# Editing a nanobody against a YwqK family antitoxin

A histidine stood on one strand of the target, where the starting nanobody met it with both an aromatic ring and a hydrogen bond. That target was a toxin-antitoxin system YwqK family antitoxin from Corynebacterium alimapuense, possibly just one domain of it, and the binder was a 118-residue nanobody (VHH).

Target sequence: MIIKGDILTHFHSGGETKARGRIVADDPARMVGRWEFFKKAGFLWNIGNFDEDSRKHGDWTRYREDGSVEVAQVFEHGRRIS

Starting nanobody: QVQLQESGGGLVQAGGSLRLSCAGSGRFSDNYIIAWFRQAPGKEREFVSSIFWDTGSTVYRDSVKGRFTIARDNAANAVYLQMNSLKPEDTAVYYCAAIDLYTGERYWGQGTQVTVSS

Co-folded model of the target and the binder:
Amino acid sequence: MIIKGDILTHFHSGGETKARGRIVADDPARMVGRWEFFKKAGFLWNIGNFDEDSRKHGDWTRYREDGSVEVAQVFEHGRRIS
Amino acid sequence: QVQLQESGGGLVQAGGSLRLSCAGSGRFSDNYIIAWFRQAPGKEREFVSSIFWDTGSTVYRDSVKGRFTIARDNAANAVYLQMNSLKPEDTAVYYCAAIDLYTGERYWGQGTQVTVSS
């Protein structure tokens, strides 16, 4: 994995991007804000936001390989509300 | 869902060493970050170190770099925190956490007390 500023990029074992997003500088395991997740094949699989406590918050969208929406979720501080 | 059990805490003199262990009740997912946090009396819980379960990549808070080492043991389904050159400021309850990178869910252990005397 690589950290540049407050952006963390983590990789699949083959070197493909697996996850990317912002972390809190004093707590670098702490995910915040917008995060993108990719399958090993390279397509964007999941996207959404984490709140200040690294809980899912707001819209979360999971995609199929063809780019169509598989699941759309809404979270409120880690609790799925739809 | 995974249950975590910490061990290895205790009383040690300044300059001493301790090794904390965090064992999972089931196999950790390749999507997990396993992390150590600590909380001293009257203070907020703070990040100490983490390891990505799938690759073994590590992160440390600046104040423990060079003194603490986090490592994984895949066969034991466990993570260890080797704490060297301990200082009284390291005194805290140490918590293990498993963080699912894909869901944001966090699973916490019960904590283990580390006390460093001068």
């Amino acid at each position: 994995m690589i950290i540049k500023g407050d952006i963390l990029t983590h990789f699949h074992s083959g070197g493909e991007t697996k996850a990317r997003g912002r972390i809190v500088a004093d707590d670098p395991a702490r995910m915040v804000g917008r995060w993108e997740f990719f399958k090993k094949a390279g397509f964007l699989w999941n996207i959404g936001n984490f709140d200040e406590d690294s809980r899912k918050h707001g819209d979360w969208t999971r995609y199929r390989e063809d780019g169509s929406v598989e699941v759309a979720q809404v979270f409120e501080h880690g609790r799925r509300i739809s | 869902q995974v249950q975590l059990q910490e061990s290895g805490g205790g009383l040690v003199q300044a300059g001493g060493s301790l090794r904390l262990s965090c064992a999972g009740s089931g196999r950790f997912s390749d999507n997990y970050i396993i992390a150590w946090f600590r909380q001293a009396p009257g203070k907020e819980r703070e990040f100490v170190s983490s390891i990505f379960w799938d690759t073994g990549s590590t992160v440390y808070r600046d104040s423990v770099k060079g003194r603490f080492t986090i490592a994984r043991d895949n066969a034991a389904n466990a993570v260890y925190l080797q704490m060297n050159s301990l200082k009284p400021e390291d005194t805290a309850v140490y918590y293990c956490a498993a963080i699912d990178l894909y869901t944001g869910e966090r699973y916490w252990g019960q904590g283990t007390q580390v006390t460093v005397s001068s």

All structures and binding effects described here, however believable, were computed and not measured. Residues are numbered sequentially along each chain, without an antibody numbering scheme.

The histidine was the target's H10, contacted by F52, D54 and T55 of the binder's CDR2 loop. In CDR3, L101 and Y102 lay against a largely hydrophobic patch, while framework residues F37 and F47 met the target loop carrying D27 and P28. The binder's D30, in CDR1, made a backbone hydrogen bond with target K18. Each variant was compared with the parent sequence, meaning the best design up to that point.

## Y102F

Y102F, in CDR3, ranked far lower than the parent sequence. The tyrosine had rested against the target's K18, F37 and W45, but the variant could not be placed on the target reliably. Phenylalanine keeps the ring and lacks only the hydroxyl, which suggests that this polar tip mattered, although no hydrogen bond from it was seen in the parent.

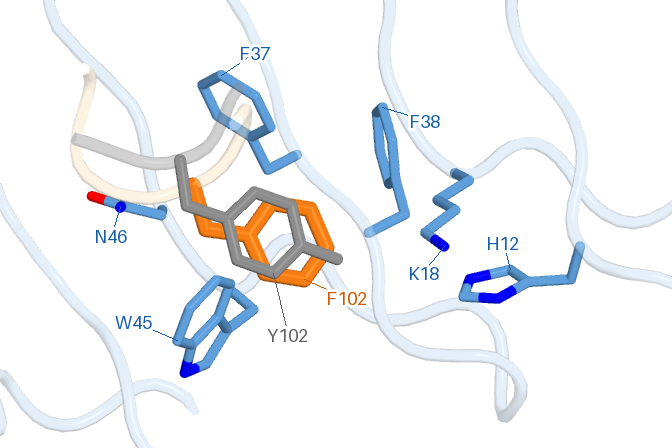
Y102F near target K18, F37 and W45, with the old side chain gray, the new one orange and target residues blue. The close-ups each come from a single predicted structure, whose polar contacts are dashed; the text counts only contacts that most of the models share.

## T103Q

With T103Q, also in CDR3, the design ranked lower. Glutamine, like threonine, only grazed the target's F50 and K56. Elsewhere, binder Y102 gained contact with target N46 and a hydrogen bond to target R62, and binder R106 settled against target A29, while binder T55 lost touch with H10. The longer side chain may have shifted the pose without contributing much itself.

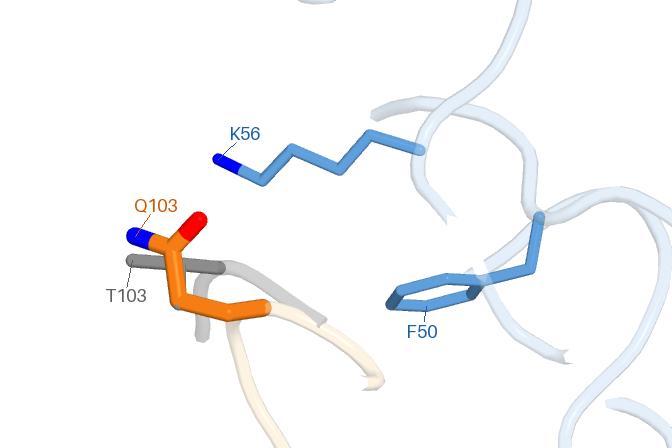
T103Q beside target F50 and K56.

## F52V

The CDR2 edit F52V ranked below the parent sequence. Phenylalanine had lain against the target's M1, L8 and H10, a good setting for a flat, nonpolar ring. With valine, the model found no dependable arrangement of the complex. The small, branched side chain probably could not span the same surface.

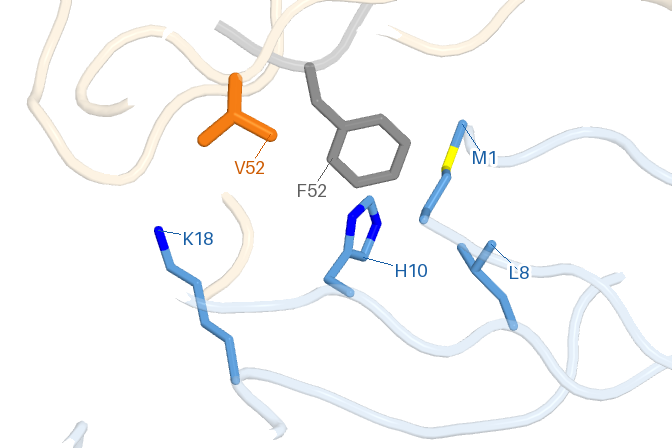
F52V with target M1, L8, H10 and K18.

## T103N

T103N ranked lower as well. Asparagine made fuller contact with target K56 than threonine had, so added contact was no guarantee of improvement. Since both amides fell short, threonine's branched shape may have suited the CDR3 loop, but the contacts did not explain the result.

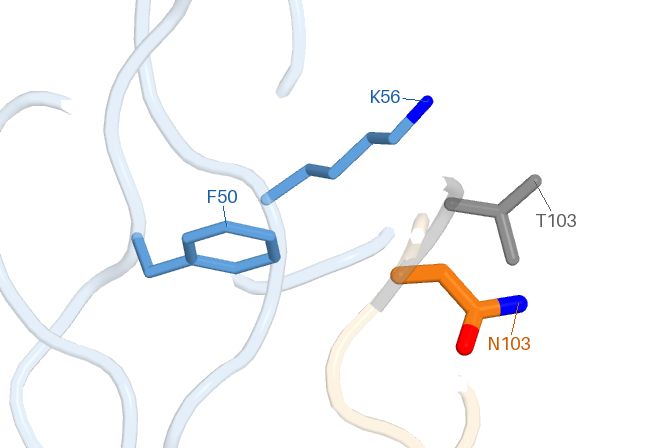
T103N beside target F50 and K56.

## F52Y

The variant carrying F52Y ranked far lower. It retained the ring that had met target M1, L8 and H10, yet its position on the target became uncertain. A hydroxyl needs both room and a polar partner, and may have found neither here. Together with the valine result, this suggested a close fit around an unadorned aromatic ring.

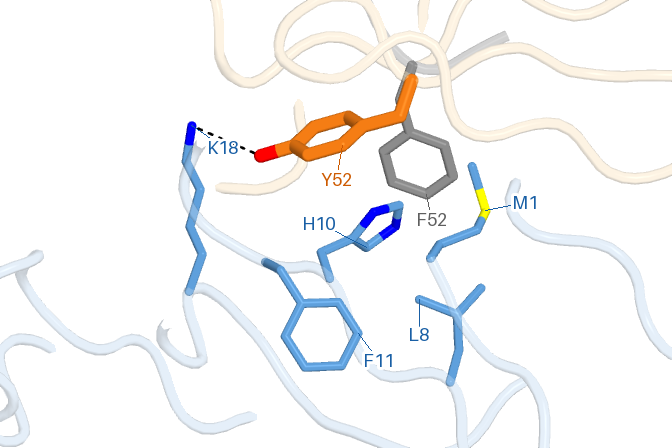
F52Y with target M1, L8, H10, F11 and K18.

## V59I

V59I, in CDR2, ranked far higher and became the new parent sequence. Valine had touched only the target's P28. Isoleucine kept that contact and also reached target M1 and I3. It has the same branching near the backbone with an extra carbon, so it probably filled a hydrophobic gap between the start of the target chain and the P28 loop without disturbing the binder's own shape.

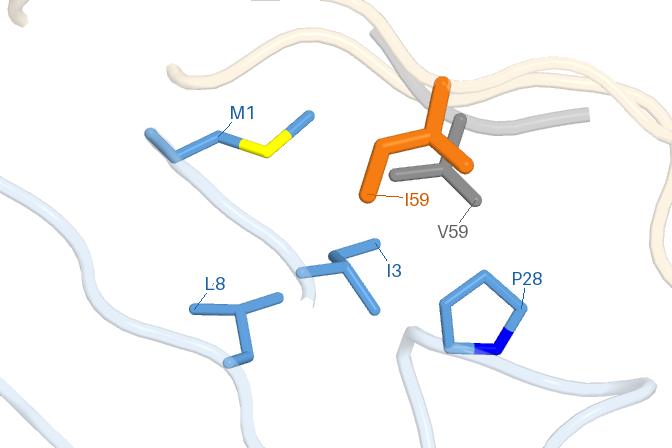
V59I among target M1, I3, L8 and P28.

## G104R

Adding G104R to the new parent sequence gave a design that ranked far lower. This CDR3 glycine had only brushed the target's M31, F50 and S54. Arginine lay against target A29, M31 and F50 and hydrogen bonded to S54 and the backbone of P28 and A29. In CDR1, N31 gained a hydrogen bond to target K18, and I33 met target P28.

However, binder F37 lost contact with target D27, binder D54 no longer rested against H10, and binder L101 left target W35. The bulky arginine may have won its contacts by displacing better ones, or the loop may have needed glycine's flexibility.

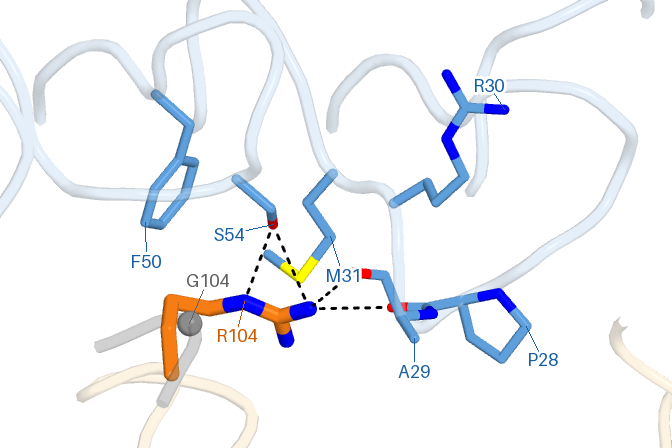
G104R with target P28, A29, M31, F50 and S54.

## D54N

D54N, in CDR2, ranked far below the parent sequence. The aspartate had sat against target H10, hydrogen bonded to it and formed a salt bridge with target K18. The asparagine variant yielded no trustworthy complex. Asparagine is almost the same size and can still hydrogen bond, so the missing negative charge was the likeliest cause.

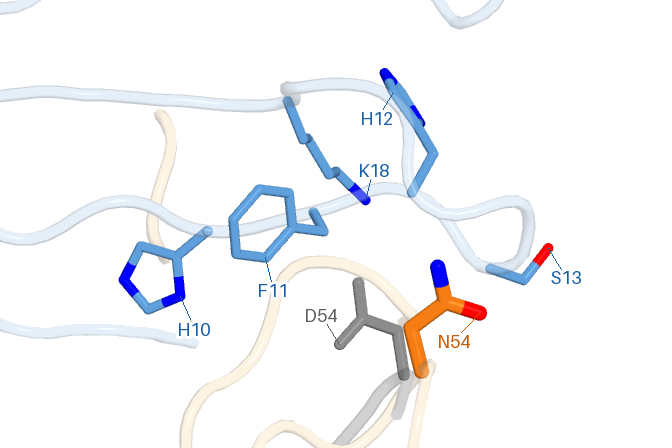
D54N near target H10, F11 and K18.

## R106G

R106G, in CDR3, also ranked far lower. Arginine had formed a salt bridge with the target's D27 and a hydrogen bond to the backbone of A29, despite lying near the like charge of target R30. With glycine, the binder had no well-defined placement. Removing the side chain presumably released a polar hold on this target loop that outweighed any repulsion.

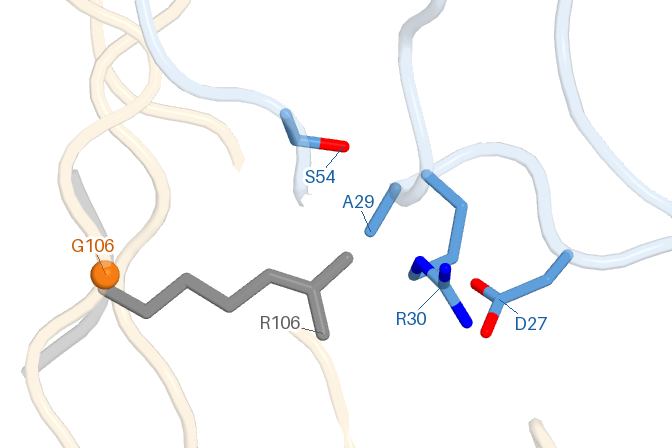
R106G beside target D27, A29 and R30.

## D54I

With D54I, the design ranked far lower. Isoleucine could supply neither aspartate's hydrogen bond to target H10 nor its salt bridge with target K18, and the modelled complex was unreliable. Hydrophobic bulk was apparently no substitute beside these polar groups.

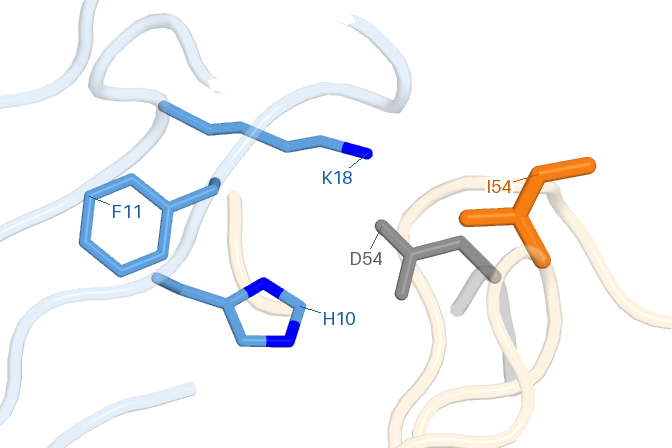
D54I near target H10, F11 and K18.

## D54M

The D54M variant likewise ranked far below the parent sequence. Methionine is long and flexible, so it can adapt to awkward spaces, but no convincing binding arrangement emerged. This again pointed to the lost pairing with target H10 and K18 more than to a problem of shape.

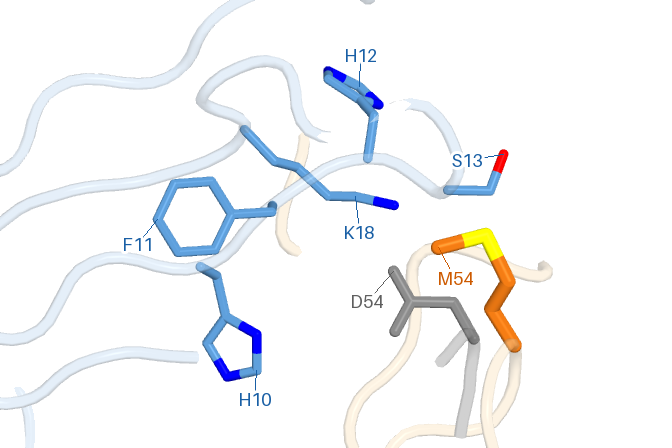
D54M near target H10, S13 and K18.

## S57T

S57T, in CDR2, ranked far lower. Serine had hydrogen bonded to the backbone of the target's M1. Threonine also carries a hydroxyl, yet the variant could not be positioned with any certainty. Its added methyl group may have crowded the site or turned the hydroxyl away, a reminder that conservative edits can be costly.

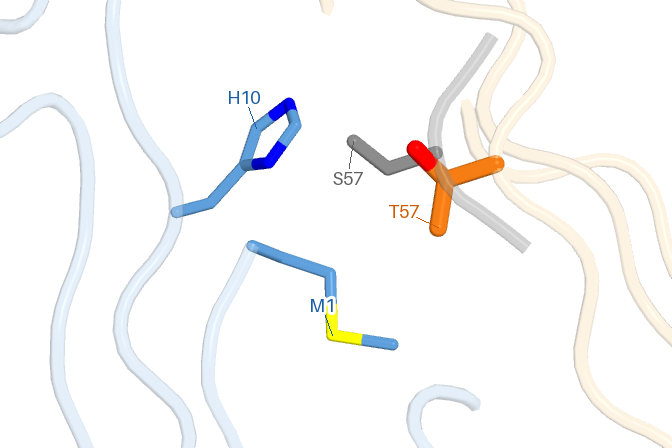
S57T beside target M1 and H10.

## L101P

The CDR3 edit L101P left the design ranking far lower. Leucine had nestled against the target's A19, M31 and W35, all suitable hydrophobic partners. With proline, the geometry of the complex was unresolved. Proline has less reach and constrains the backbone, so it may have both vacated this patch and bent the loop carrying binder Y102.

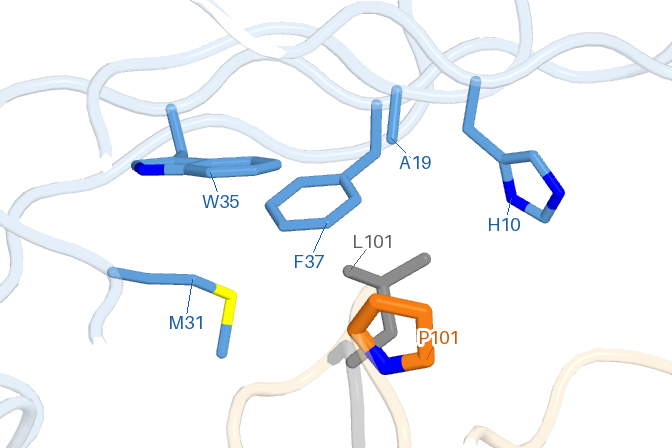
L101P among target A19, M31, W35 and F37.

## S57Y

S57Y ranked far below the parent sequence. Serine's hydrogen bond to the target's M1 backbone was made at short range, whereas tyrosine holds its hydroxyl at the far end of a ring. No reliable complex was obtained. As with threonine, a side chain larger than serine seemed not to fit.

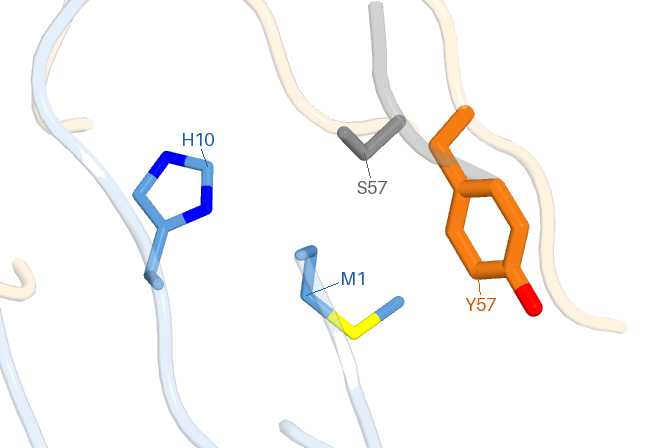
S57Y beside target M1 and H10.

## T58D

T58D, in CDR2, ranked higher and was carried forward alongside V59I in the parent sequence. Both threonine and aspartate made only glancing contact with target M1, so direct contacts did not account for the gain. An effect on the shape of CDR2 or on the binder's overall charge was possible, but remained conjecture.

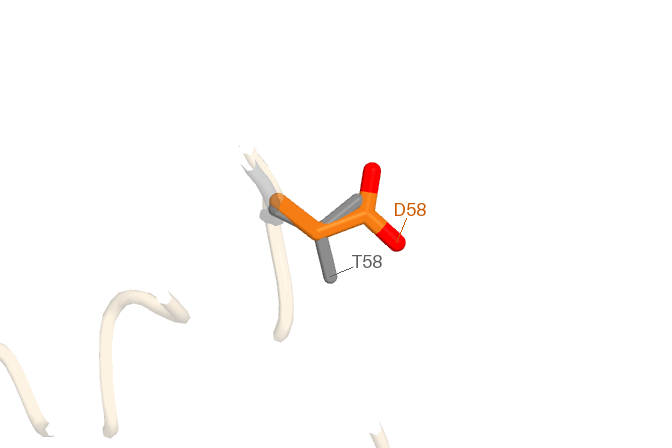
T58D, with no target residue close enough to be drawn.

## D54V

Against this updated parent sequence, D54V ranked far lower. Aspartate had still been hydrogen bonded to target H10 and paired with target K18, while the valine variant had no credible placement. Every replacement tried here was uncharged, and all fared similarly whatever their size, supporting the inference that the carboxylate was what counted.

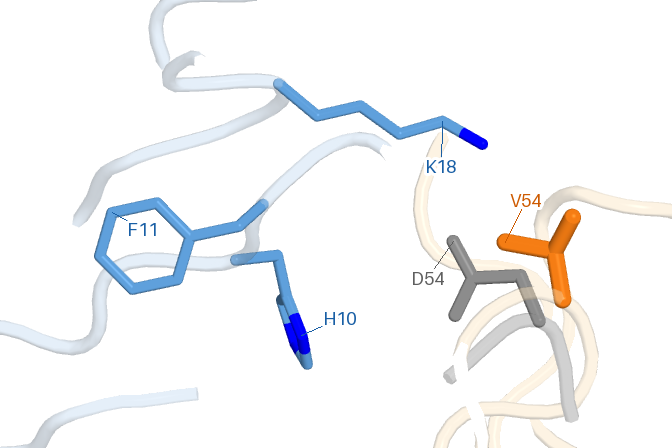
D54V near target H10, F11 and K18.

## R106K

R106K ranked far lower despite conserving the positive charge. Lysine kept the hydrogen bond to the backbone of target A29 and lay against that residue, but the salt bridge with target D27 disappeared. Binder F37 gained contact with A29, while binder I59 lost target P28 and binder L101 lost target M31. Taken with the glycine result, this suggested that arginine's longer reach and broad, forked tip let it engage D27 and A29 together.

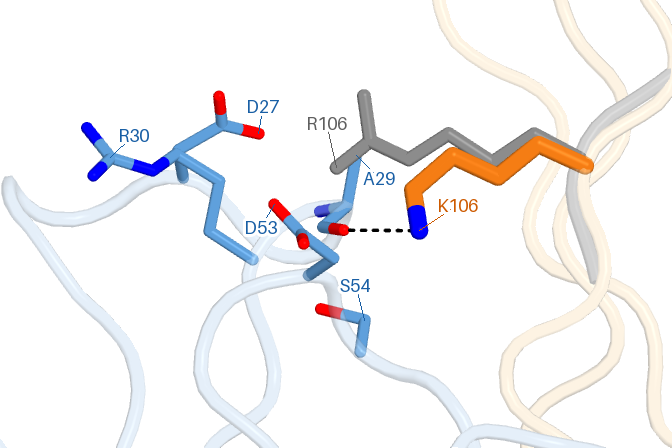
R106K beside target D27, A29 and R30.

## The final design

The best design carried V59I+T58D. It ranked far higher than the starting nanobody, and its interface was predicted with confidence.

Final nanobody: QVQLQESGGGLVQAGGSLRLSCAGSGRFSDNYIIAWFRQAPGKEREFVSSIFWDTGSDIYRDSVKGRFTIARDNAANAVYLQMNSLKPEDTAVYYCAAIDLYTGERYWGQGTQVTVSS

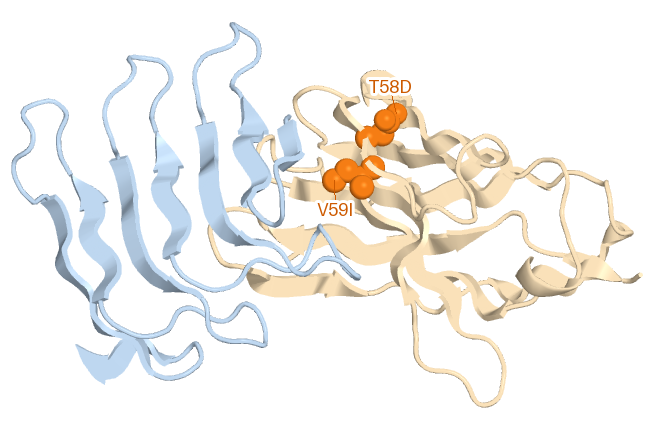
The whole final complex, with the target pale blue, the binder pale orange and side chains that differ from the start shown as orange spheres.

## What this target wants from a binder

Around the target's H10, the predictions favored a precisely fitted CDR2: phenylalanine at binder position 52 against M1, L8 and H10, aspartate at 54 to engage H10 and K18, and a small serine at 57 for the M1 backbone. Isoleucine at 59 was preferred to valine, probably because it linked target M1, I3 and P28. Aspartate at 58 was also favored, for reasons that stayed unclear.

In CDR3, they favored leucine at 101 against target A19, M31 and W35, tyrosine at 102 against target K18, F37 and W45, and arginine at 106 for target D27 and the A29 backbone. Binder D30, F37, F47, T55 and I99 also contacted the target but were never varied, so their preferences remained unknown.

The predictions disfavored removing the charge at 54, enlarging 57, shrinking 52, placing proline at 101, or exchanging T103 for an amide or G104 for arginine. Even close substitutions, such as swapping phenylalanine and tyrosine at 52 or 102 or using lysine at 106, ranked far lower. The largest predicted gain came from a small hydrophobic extension that reached new target surface while keeping the contact already there.